# Side-chain recognition in a minibinder against a phospholipase C/D domain-containing protein

The target is a phospholipase C/D domain-containing protein from Coriobacteriales.

Target sequence: MSLGIRDTNCFLFGNFVPDIYVGWMVPDISHKIDYCTTHWAHLTSIPVSSYQSFWNAYIAGHEPSEVLDVTLGAWAHLVCDAGYNVATRHYIATIGVKPSDQTRIRKENDFELYGRTYTLHMGVKLTDALVQQCARFPQYTIEKSDVVNTVAVADTIVEKNNAEHLNQVPAYDMLTPEFFKTTSDAVNTTLLAGLKKIGSGKRIERVDVPKI

Starting minibinder: VELNEEDEKIFRKILSKAFDVLEDFDDLDEEEVKKILLQLVSDYKKENPDKKIDEEAIVEFIEENIESLKKVVEDYKFFTSDDKKYKIFFSFFL

The two are predicted to dock like this:
Amino acid sequence: MSLGIRDTNCFLFGNFVPDIYVGWMVPDISHKIDYCTTHWAHLTSIPVSSYQSFWNAYIAGHEPSEVLDVTLGAWAHLVCDAGYNVATRHYIATIGVKPSDQTRIRKENDFELYGRTYTLHMGVKLTDALVQQCARFPQYTIEKSDVVNTVAVADTIVEKNNAEHLNQVPAYDMLTPEFFKTTSDAVNTTLLAGLKKIGSGKRIERVDVPKI
Amino acid sequence: VELNEEDEKIFRKILSKAFDVLEDFDDLDEEEVKKILLQLVSDYKKENPDKKIDEEAIVEFIEENIESLKKVVEDYKFFTSDDKKYKIFFSFFL
Repeated sequence: MSLGIRDTNCFLFGNFVPDIYVGWMVPDISHKIDYCTTHWAHLTSIPVSSYQSFWNAYIAGHEPSEVLDVTLGAWAHLVCDAGYNVATRHYIATIGVKPSDQTRIRKENDFELYGRTYTLHMGVKLTDALVQQCARFPQYTIEKSDVVNTVAVADTIVEKNNAEHLNQVPAYDMLTPEFFKTTSDAVNTTLLAGLKKIGSGKRIERVDVPKI
Repeated sequence: VELNEEDEKIFRKILSKAFDVLEDFDDLDEEEVKKILLQLVSDYKKENPDKKIDEEAIVEFIEENIESLKKVVEDYKFFTSDDKKYKIFFSFFL
């Protein structure tokens, strides 16, 4: 793959990894890990992840072949969290809306609609390669039973999203097509910049990936 | 005040518990959030009597940062309470 991803399934699964041990997504998890640890957030900056700190800890300084696809997926999750959470916080402030349960529900419905305009080409599957990469995850222990249960949750989410695909711009409640376009472009620019460094085949340097 | 590494780890656990305890996402009062955080510090100390904890530093950190911590609690509930959105986001890479 020209973007340095060698096992797309492992990369896809990696996008779930930071949410496994927080404890709200996957049933019967073997242990819990606090949000600041899993998401590289400072105590006063939750929910904004430090994806650059994650990169510097586990990706920078390595040969591309040494970086797991699961690790890249976890990094990608953190980039997305930072980009979409910061953009949403700014947008809500700009339109004068207070972050409340009503606002949260309106936002969540709009993000669900937005997500339905995209379709994954492949689902998440439990493979030997995935089990092996999870066993080698650099930040914390990922137990095999938690991998199994996470794959089941992820597969259900992906299947539902694909089954409910929208072929047209939906009628958003609070957010706008322009909000999603601008935000996704910024997030994807950062993701592509990082993945191109992996795909270059050269030792990965400590570099600042473009800020969102 | 800045927490040392061990006190920060303890406070991360306290904050995680605060996320579960604070039921009213709307209209959070700084004094109520502070009361709850201070109570959770006290509870942690009682539940973990063998651990060295600089309670004074943690209390000072809470008092100095209460406005930010209230915002953190509000933002956590706002951004992390529905797992569907986070799962749908990752599909945008492919």

All structures and binding effects described here are computed predictions, and none has been measured.

## S16D + S68G

The candidate S16D + S68G ranks higher than the starting binder and becomes the working design. In the binder's first helix, Ser16 only grazes the target, whereas Asp16 rests against target Asp34 and hydrogen-bonds to the backbone of Tyr35. Gly68, in the third helix, gives up a contact with target Thr44. The new hydrogen bond plausibly helps, although neither substitution is tested alone.

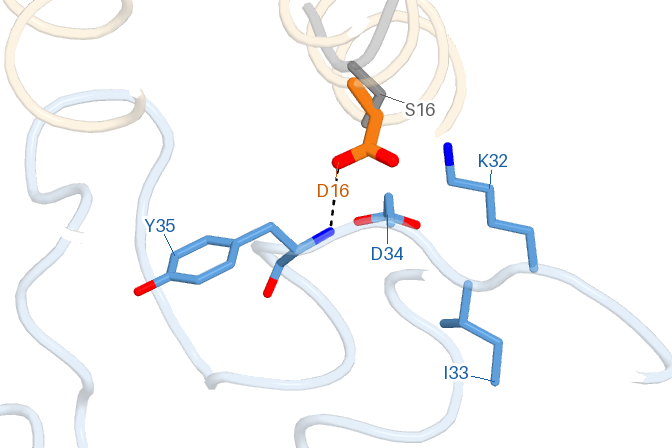
S16D beside target Lys32, Ile33, Asp34 and Tyr35, with the old side chain gray, the new one orange and target residues blue. Here and below, any dashes link polar atoms that lie close in one sampled model; the text goes by what most predictions agree on, which may be fewer bonds.

## L22F + T80Y + S81P + Y86Q

With L22F + T80Y + S81P + Y86Q, predicted affinity decreases sharply. Proline cannot reproduce the hydrogen bond from binder Ser81 to target Glu108, and Tyr80 exchanges target Trp24 for Ile46. Positions 22 and 86 make no lasting contact before or after. The binder also shifts, losing the Asp16 hydrogen bond.

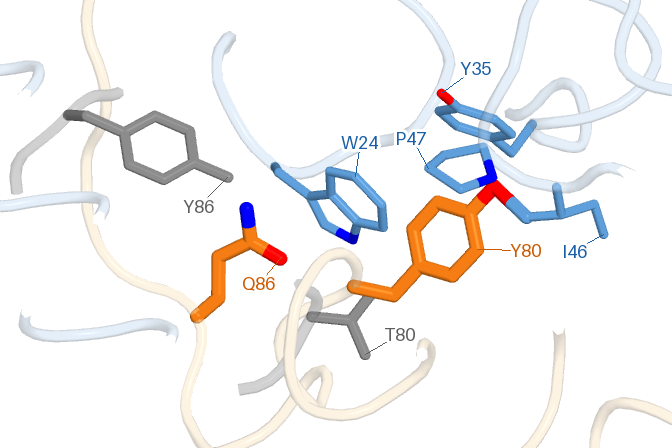
Y86Q and T80Y with target Trp24, Tyr35, Ile46 and Pro47, the old binder overlaid on the new pose.

## D26N + F78T + I88S + F89Y

D26N + F78T + I88S + F89Y is expected to enhance affinity and is carried forward in a shifted pose. Asn26 removes a negative charge beside target Asp101 while still bonding to its backbone. Thr78 covers less surface than phenylalanine but hydrogen-bonds to the backbone of target Ser100.

In the binder's fourth helix, Ser88 lies against target Phe16. Tyr89 sits among target Leu12, Phe16, Leu120 and Ile157 and bonds to the Met122 backbone, pairing a nonpolar ring with a polar tip. Credit belongs to the set as a whole.

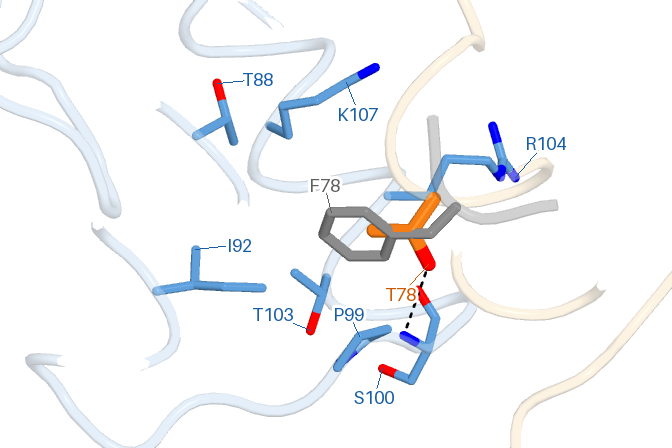
F78T with target Pro99, Ser100, Thr103, Arg104 and Lys107.

## F25K + Y89F

Predicted binding is weaker for F25K + Y89F. Lys25 abandons the loop contact that binder Phe25 makes with target Ser100 and Asp101, despite offering an opposite charge to the aspartate. Phe89 keeps hydrophobic neighbors but lacks the hydroxyl to bond with target Met122. Either loss could matter.

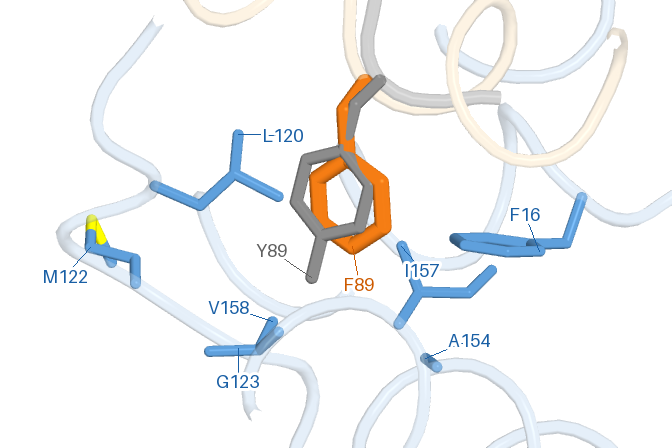
Y89F with target Phe16, Leu120, Met122, Ile157 and Val158.

## L15N + T78N + D83Y + F93I

The candidate L15N + T78N + D83Y + F93I ranks far lower and cannot be placed reliably on the target. It alters binder Thr78, with its bond to target Ser100, and removes the Phe93 ring from target Tyr114, Gly115 and Tyr118. Without a dependable structure, the cause remains open.

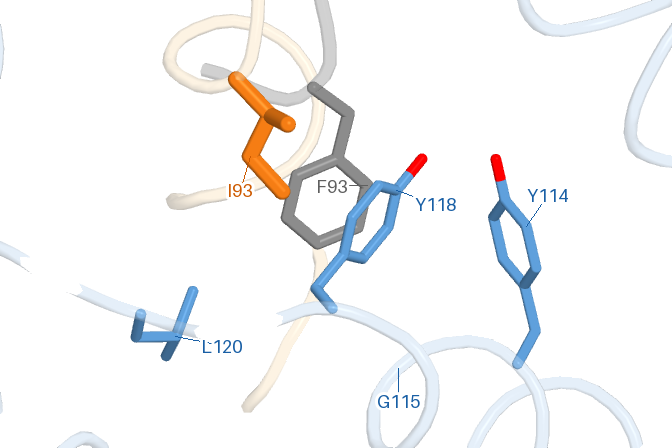
F93I with target Tyr114, Gly115, Tyr118 and Leu120.

## R12G + F92Y

R12G + F92Y is expected to reduce affinity greatly. Glycine forfeits the salt bridge from binder Arg12 to target Asp34 and the hydrogen bond to Thr37. Tyr92 leaves the patch of target Thr8, Phe11 and Leu12 that phenylalanine occupies, perhaps because a hydroxyl suits this largely nonpolar surface poorly.

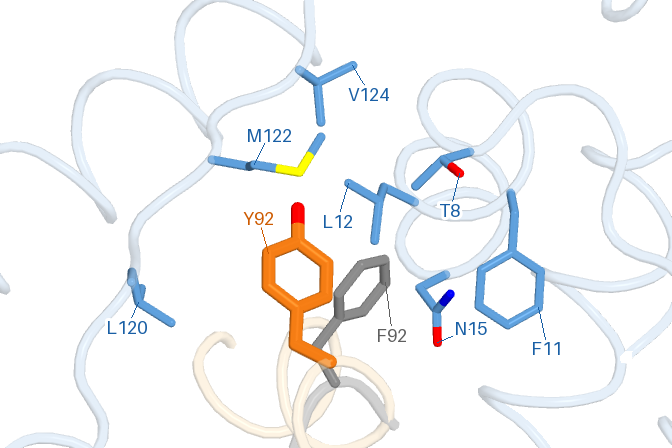
F92Y with target Thr8, Phe11, Leu12 and Met122.

## E23K + K84R + Y89L + F90Y

Predicted affinity falls steeply with E23K + K84R + Y89L + F90Y, and the binder moves. Leu89 retains only target Phe16 from the tyrosine's site. Tyr90 lies against target Gly115 and Tyr118, away from the Cys80, Tyr84, Phe111 and Tyr114 cluster. Arg84 finds hydrogen bonds to target Tyr35 and His39, which evidently do not compensate, while Lys23 makes no lasting contact.

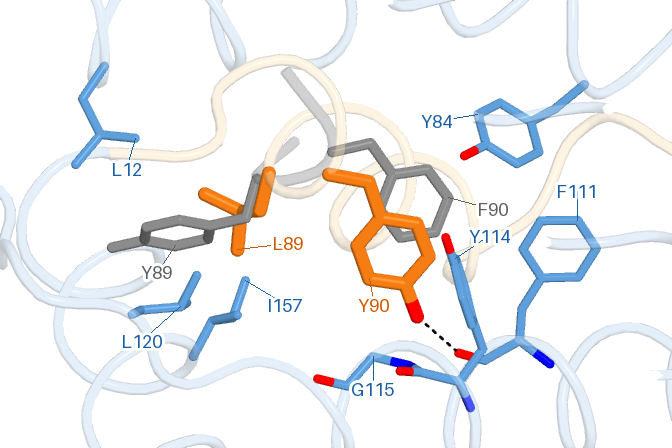
F90Y and Y89L with target Leu12, Tyr84, Phe111, Tyr114 and Leu120.

## D16N + S81G + D82W + S88L

D16N + S81G + D82W + S88L ranks well below the working design. Asn16 preserves the aspartate's contacts, and Leu88 adds target Leu12. Trp82 reaches target Asp81, Tyr84, Asn85, Lys107 and Phe111, but Gly81 loses serine's hydrogen bonds to Lys107 and Glu108. Those losses, or a more flexible binder loop, may outweigh the added surface.

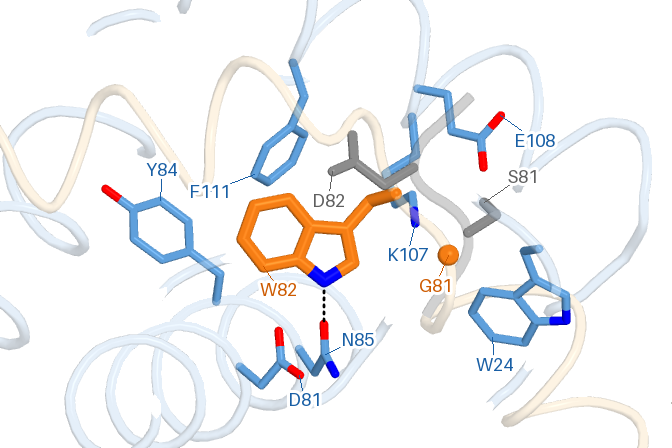
D82W and S81G with target Trp24, Asp81, Tyr84, Lys107, Glu108 and Phe111.

## L15F + E23M + E74D + Y86F

For L15F + E23M + E74D + Y86F, predicted binding is much weaker and no trustworthy complex emerges. Binder Leu15, Glu23 and Glu74 are marginal contacts. Tyr86, however, now lies along target Arg116, Leu120 and Ile157 and hydrogen-bonds to Asn161. Losing its hydroxyl is one possible cause, though changes in the binder's own packing could also contribute.

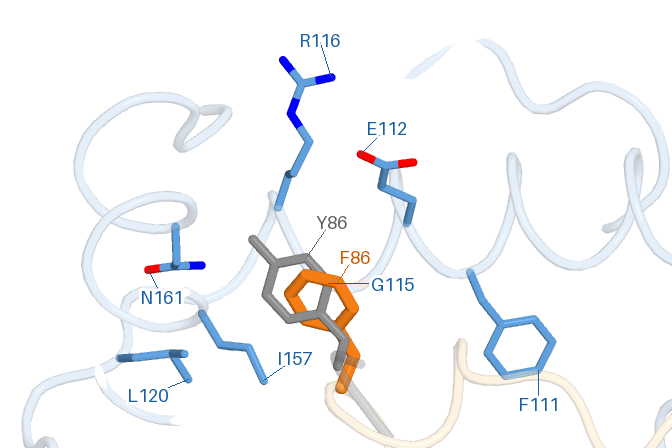
Y86F with target Glu112, Arg116, Leu120, Ile157 and Asn161.

## Y89P + L94F

A large decrease in predicted affinity follows Y89P + L94F. Proline, which tends to disrupt helices, keeps none of binder Tyr89's contacts. The pose shifts, and the terminal residue moves from target Asn188 and Leu192 to Leu12.

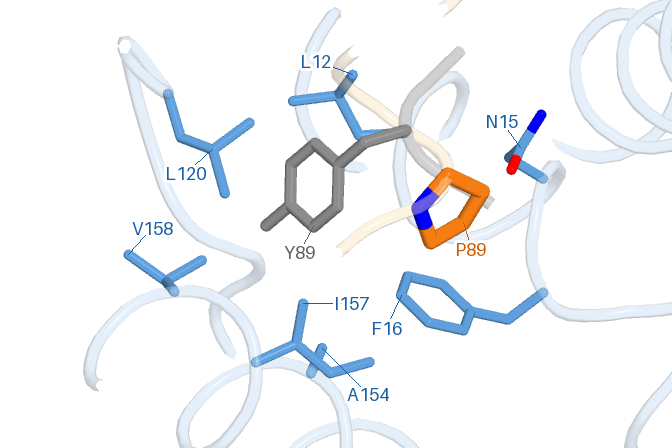
Y89P with target Leu12, Phe16, Leu120 and Ile157.

## Y76Q + L94F

Y76Q + L94F ranks much lower. Gln76, in the binder's third helix, loses the ring's contacts with target Tyr35 and Ile46, and Phe94 holds Asn188 but not Leu192. As the binder shifts, its Asp16 and Phe19 also disengage, suggesting that Tyr76 may help seat the neighboring helix.

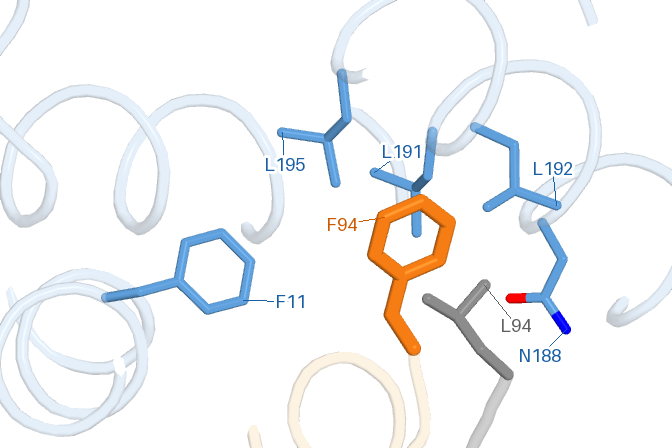
L94F with target Phe11, Asn188, Leu191 and Leu192.

## F25E + K77D

F25E + K77D is expected to reduce affinity severely, leaving the binding geometry uncertain. Glu25 replaces a ring with a negative charge where the working design meets target Asp101, so repulsion is plausible. Binder Lys77 only brushes target Arg104, and its contacts say little about the result.

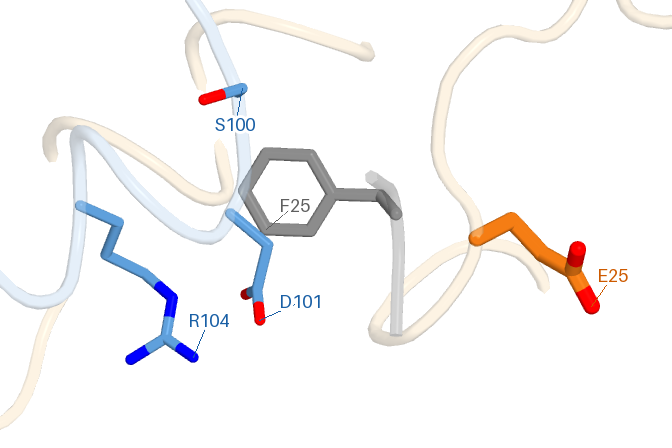
F25E with target Ser100, Asp101 and Arg104.

## R12G + T78F + T80Y + F92L

Predicted binding is far weaker with R12G + T78F + T80Y + F92L. Gly12 again sacrifices the bonds to target Asp34 and Thr37. Phe78 regains broad coverage but loses the Ser100 hydrogen bond, and neighboring binder Phe79 releases target Ile92 and Pro99. Tyr80 loses target Pro47, and Leu92 loses Thr8. With several sites disturbed, no single cause stands out.

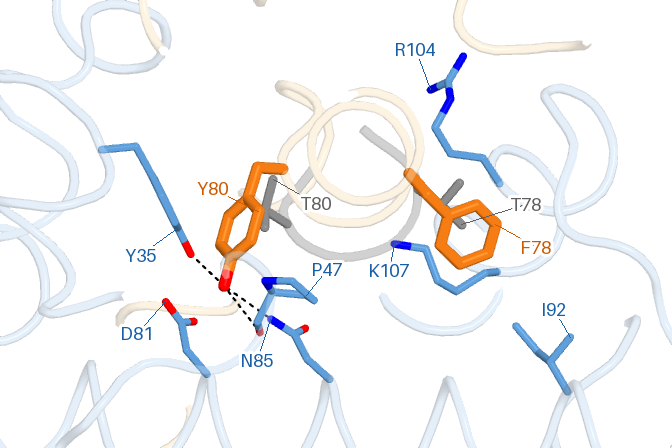
T78F and T80Y with target Tyr35, Pro47, Ile92, Arg104 and Lys107.

## V72S + F90Y

With V72S + F90Y, predicted affinity increases, and this candidate becomes the working design. Binder Val72 offers only nonpolar contact with target Ile46. Ser72 keeps that contact and hydrogen-bonds to the target backbone from Leu43 to Ile46, a natural role for a small hydroxyl beside a loop.

Tyr90 here keeps the same neighbors as phenylalanine, so its earlier displacement may reflect the accompanying substitutions. The contacts point toward Ser72 as the source of the gain, but do not isolate it.

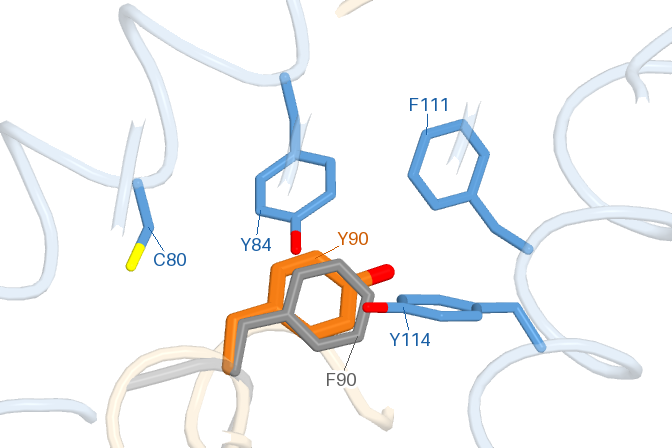
F90Y with target Cys80, Tyr84, Phe111 and Tyr114.

## K77Q + F79Q

K77Q + F79Q ranks far lower. Position 77 stays peripheral, but binder Phe79 spans target Pro47, Asn85, Thr88, Arg89 and Ile92. Gln79 keeps only Pro47 of these and turns to hydrogen-bond with Tyr35. That bond seems a poor exchange for the ring's broad packing.

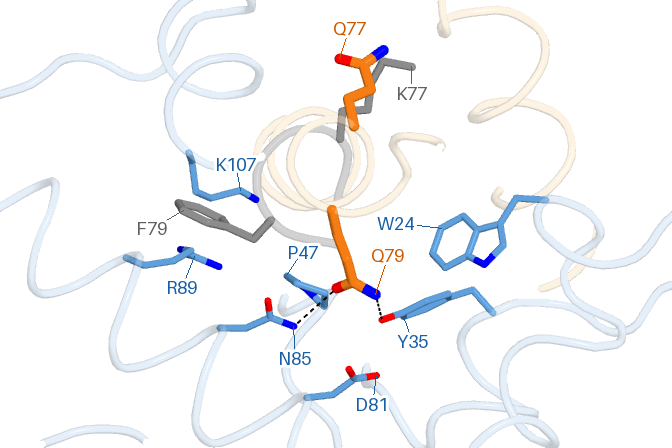
F79Q and K77Q with target Tyr35, Pro47, Asn85 and Arg89.

## K13L + S88A

Predicted affinity drops heavily for K13L + S88A, and the placement becomes unreliable. Binder Lys13 only skims target Asp34, while Ser88 hydrogen-bonds to the backbone of target Asn15. Alanine lacks the hydroxyl, but so modest a change does not clearly explain so large an effect.

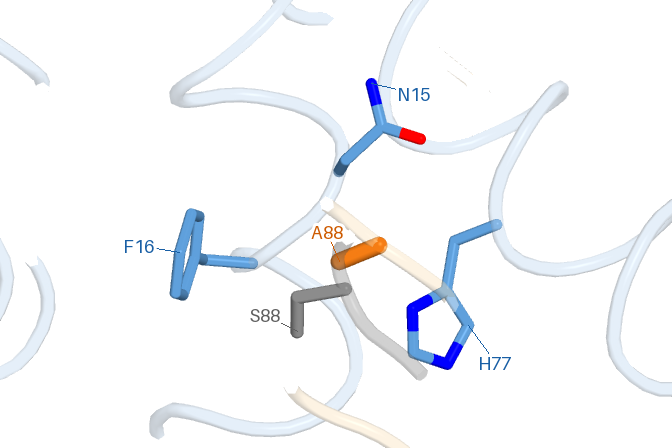
S88A with target Asn15, Phe16 and His77.

## D16S + L94F

The candidate D16S + L94F ranks lower. Returning to Ser16 removes the bond to the target Tyr35 backbone, and Phe94 loses leucine's contacts with target Asn188 and Leu192. Every candidate carrying Phe94 has declined, though always with another substitution present.

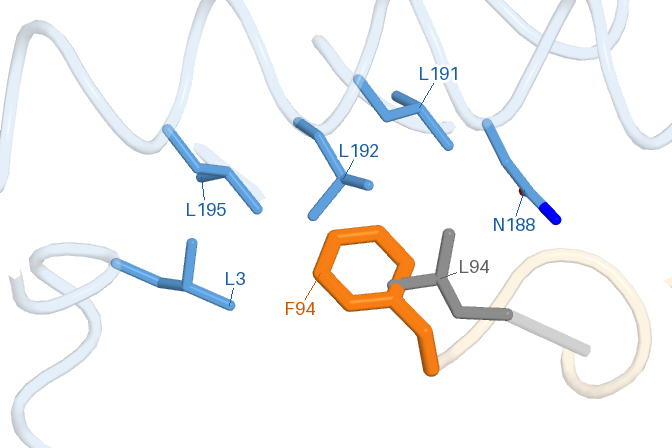
L94F with target Asn188, Leu191, Leu192 and Leu195.

## R12S + L69W

R12S + L69W gives much weaker predicted binding and no dependable arrangement. Serine probably lacks the reach of binder Arg12 toward target Asp34, Cys36 and Thr37. Tryptophan may also crowd the place where binder Leu69 meets target Leu43 and Thr44.

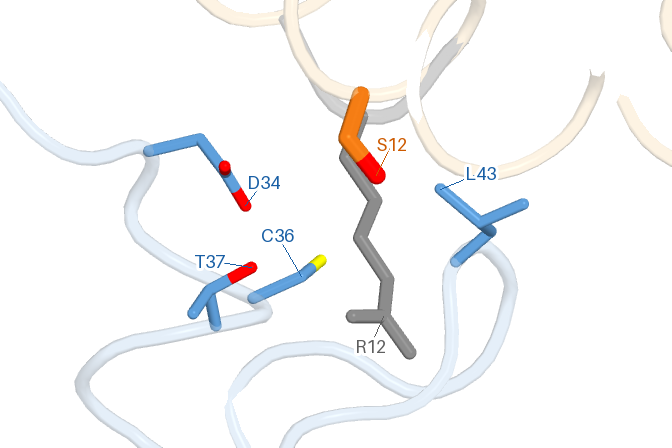
R12S with target Asp34, Cys36, Thr37 and Leu43, the variant overlaid on the earlier design's pose.

## The resulting design

The best design carries S16D + D26N + S68G + V72S + F78T + I88S + F89Y + F90Y. It ranks far above the start, and its interface is predicted with confidence.

Final sequence: VELNEEDEKIFRKILDKAFDVLEDFNDLDEEEVKKILLQLVSDYKKENPDKKIDEEAIVEFIEENIEGLKKSVEDYKTFTSDDKKYKSYYSFFL

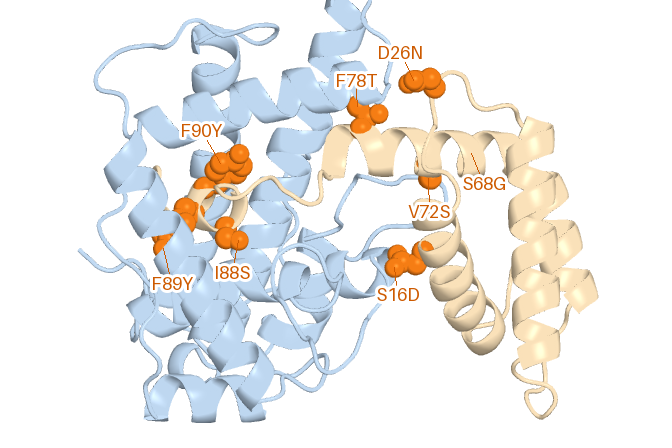
The final complex, with the target pale blue, the binder pale orange and side chains that differ from the start as orange spheres.

## What the target asks of a binder

The predictions favor aromatic anchors at binder positions 25, 76 and 79, and a ring-rich terminal segment comprising Tyr86, Tyr89, Phe or Tyr at 90, Phe92 and Phe93, ending in Leu94. Tyr89 is notable for combining hydrophobic packing with a bond to the target Met122 backbone.

They also favor compact polar side chains facing the target's backbone: binder Asp16 at Tyr35, Asn26 at Asp101, Ser72 along Leu43 to Ile46, Thr78 at Ser100 and Ser88 at Asn15. Binder Arg12 supplies reach toward target Asp34 and Thr37, and binder Ser81 bonds to target Glu108.

Changes to avoid include shortening Arg12, placing a charge at 25, replacing the rings at 76, 79 or 89, putting glycine or proline at 81, and enlarging Leu94 to phenylalanine. Because every candidate combines substitutions, these preferences are inferences from the modelled contacts and rankings.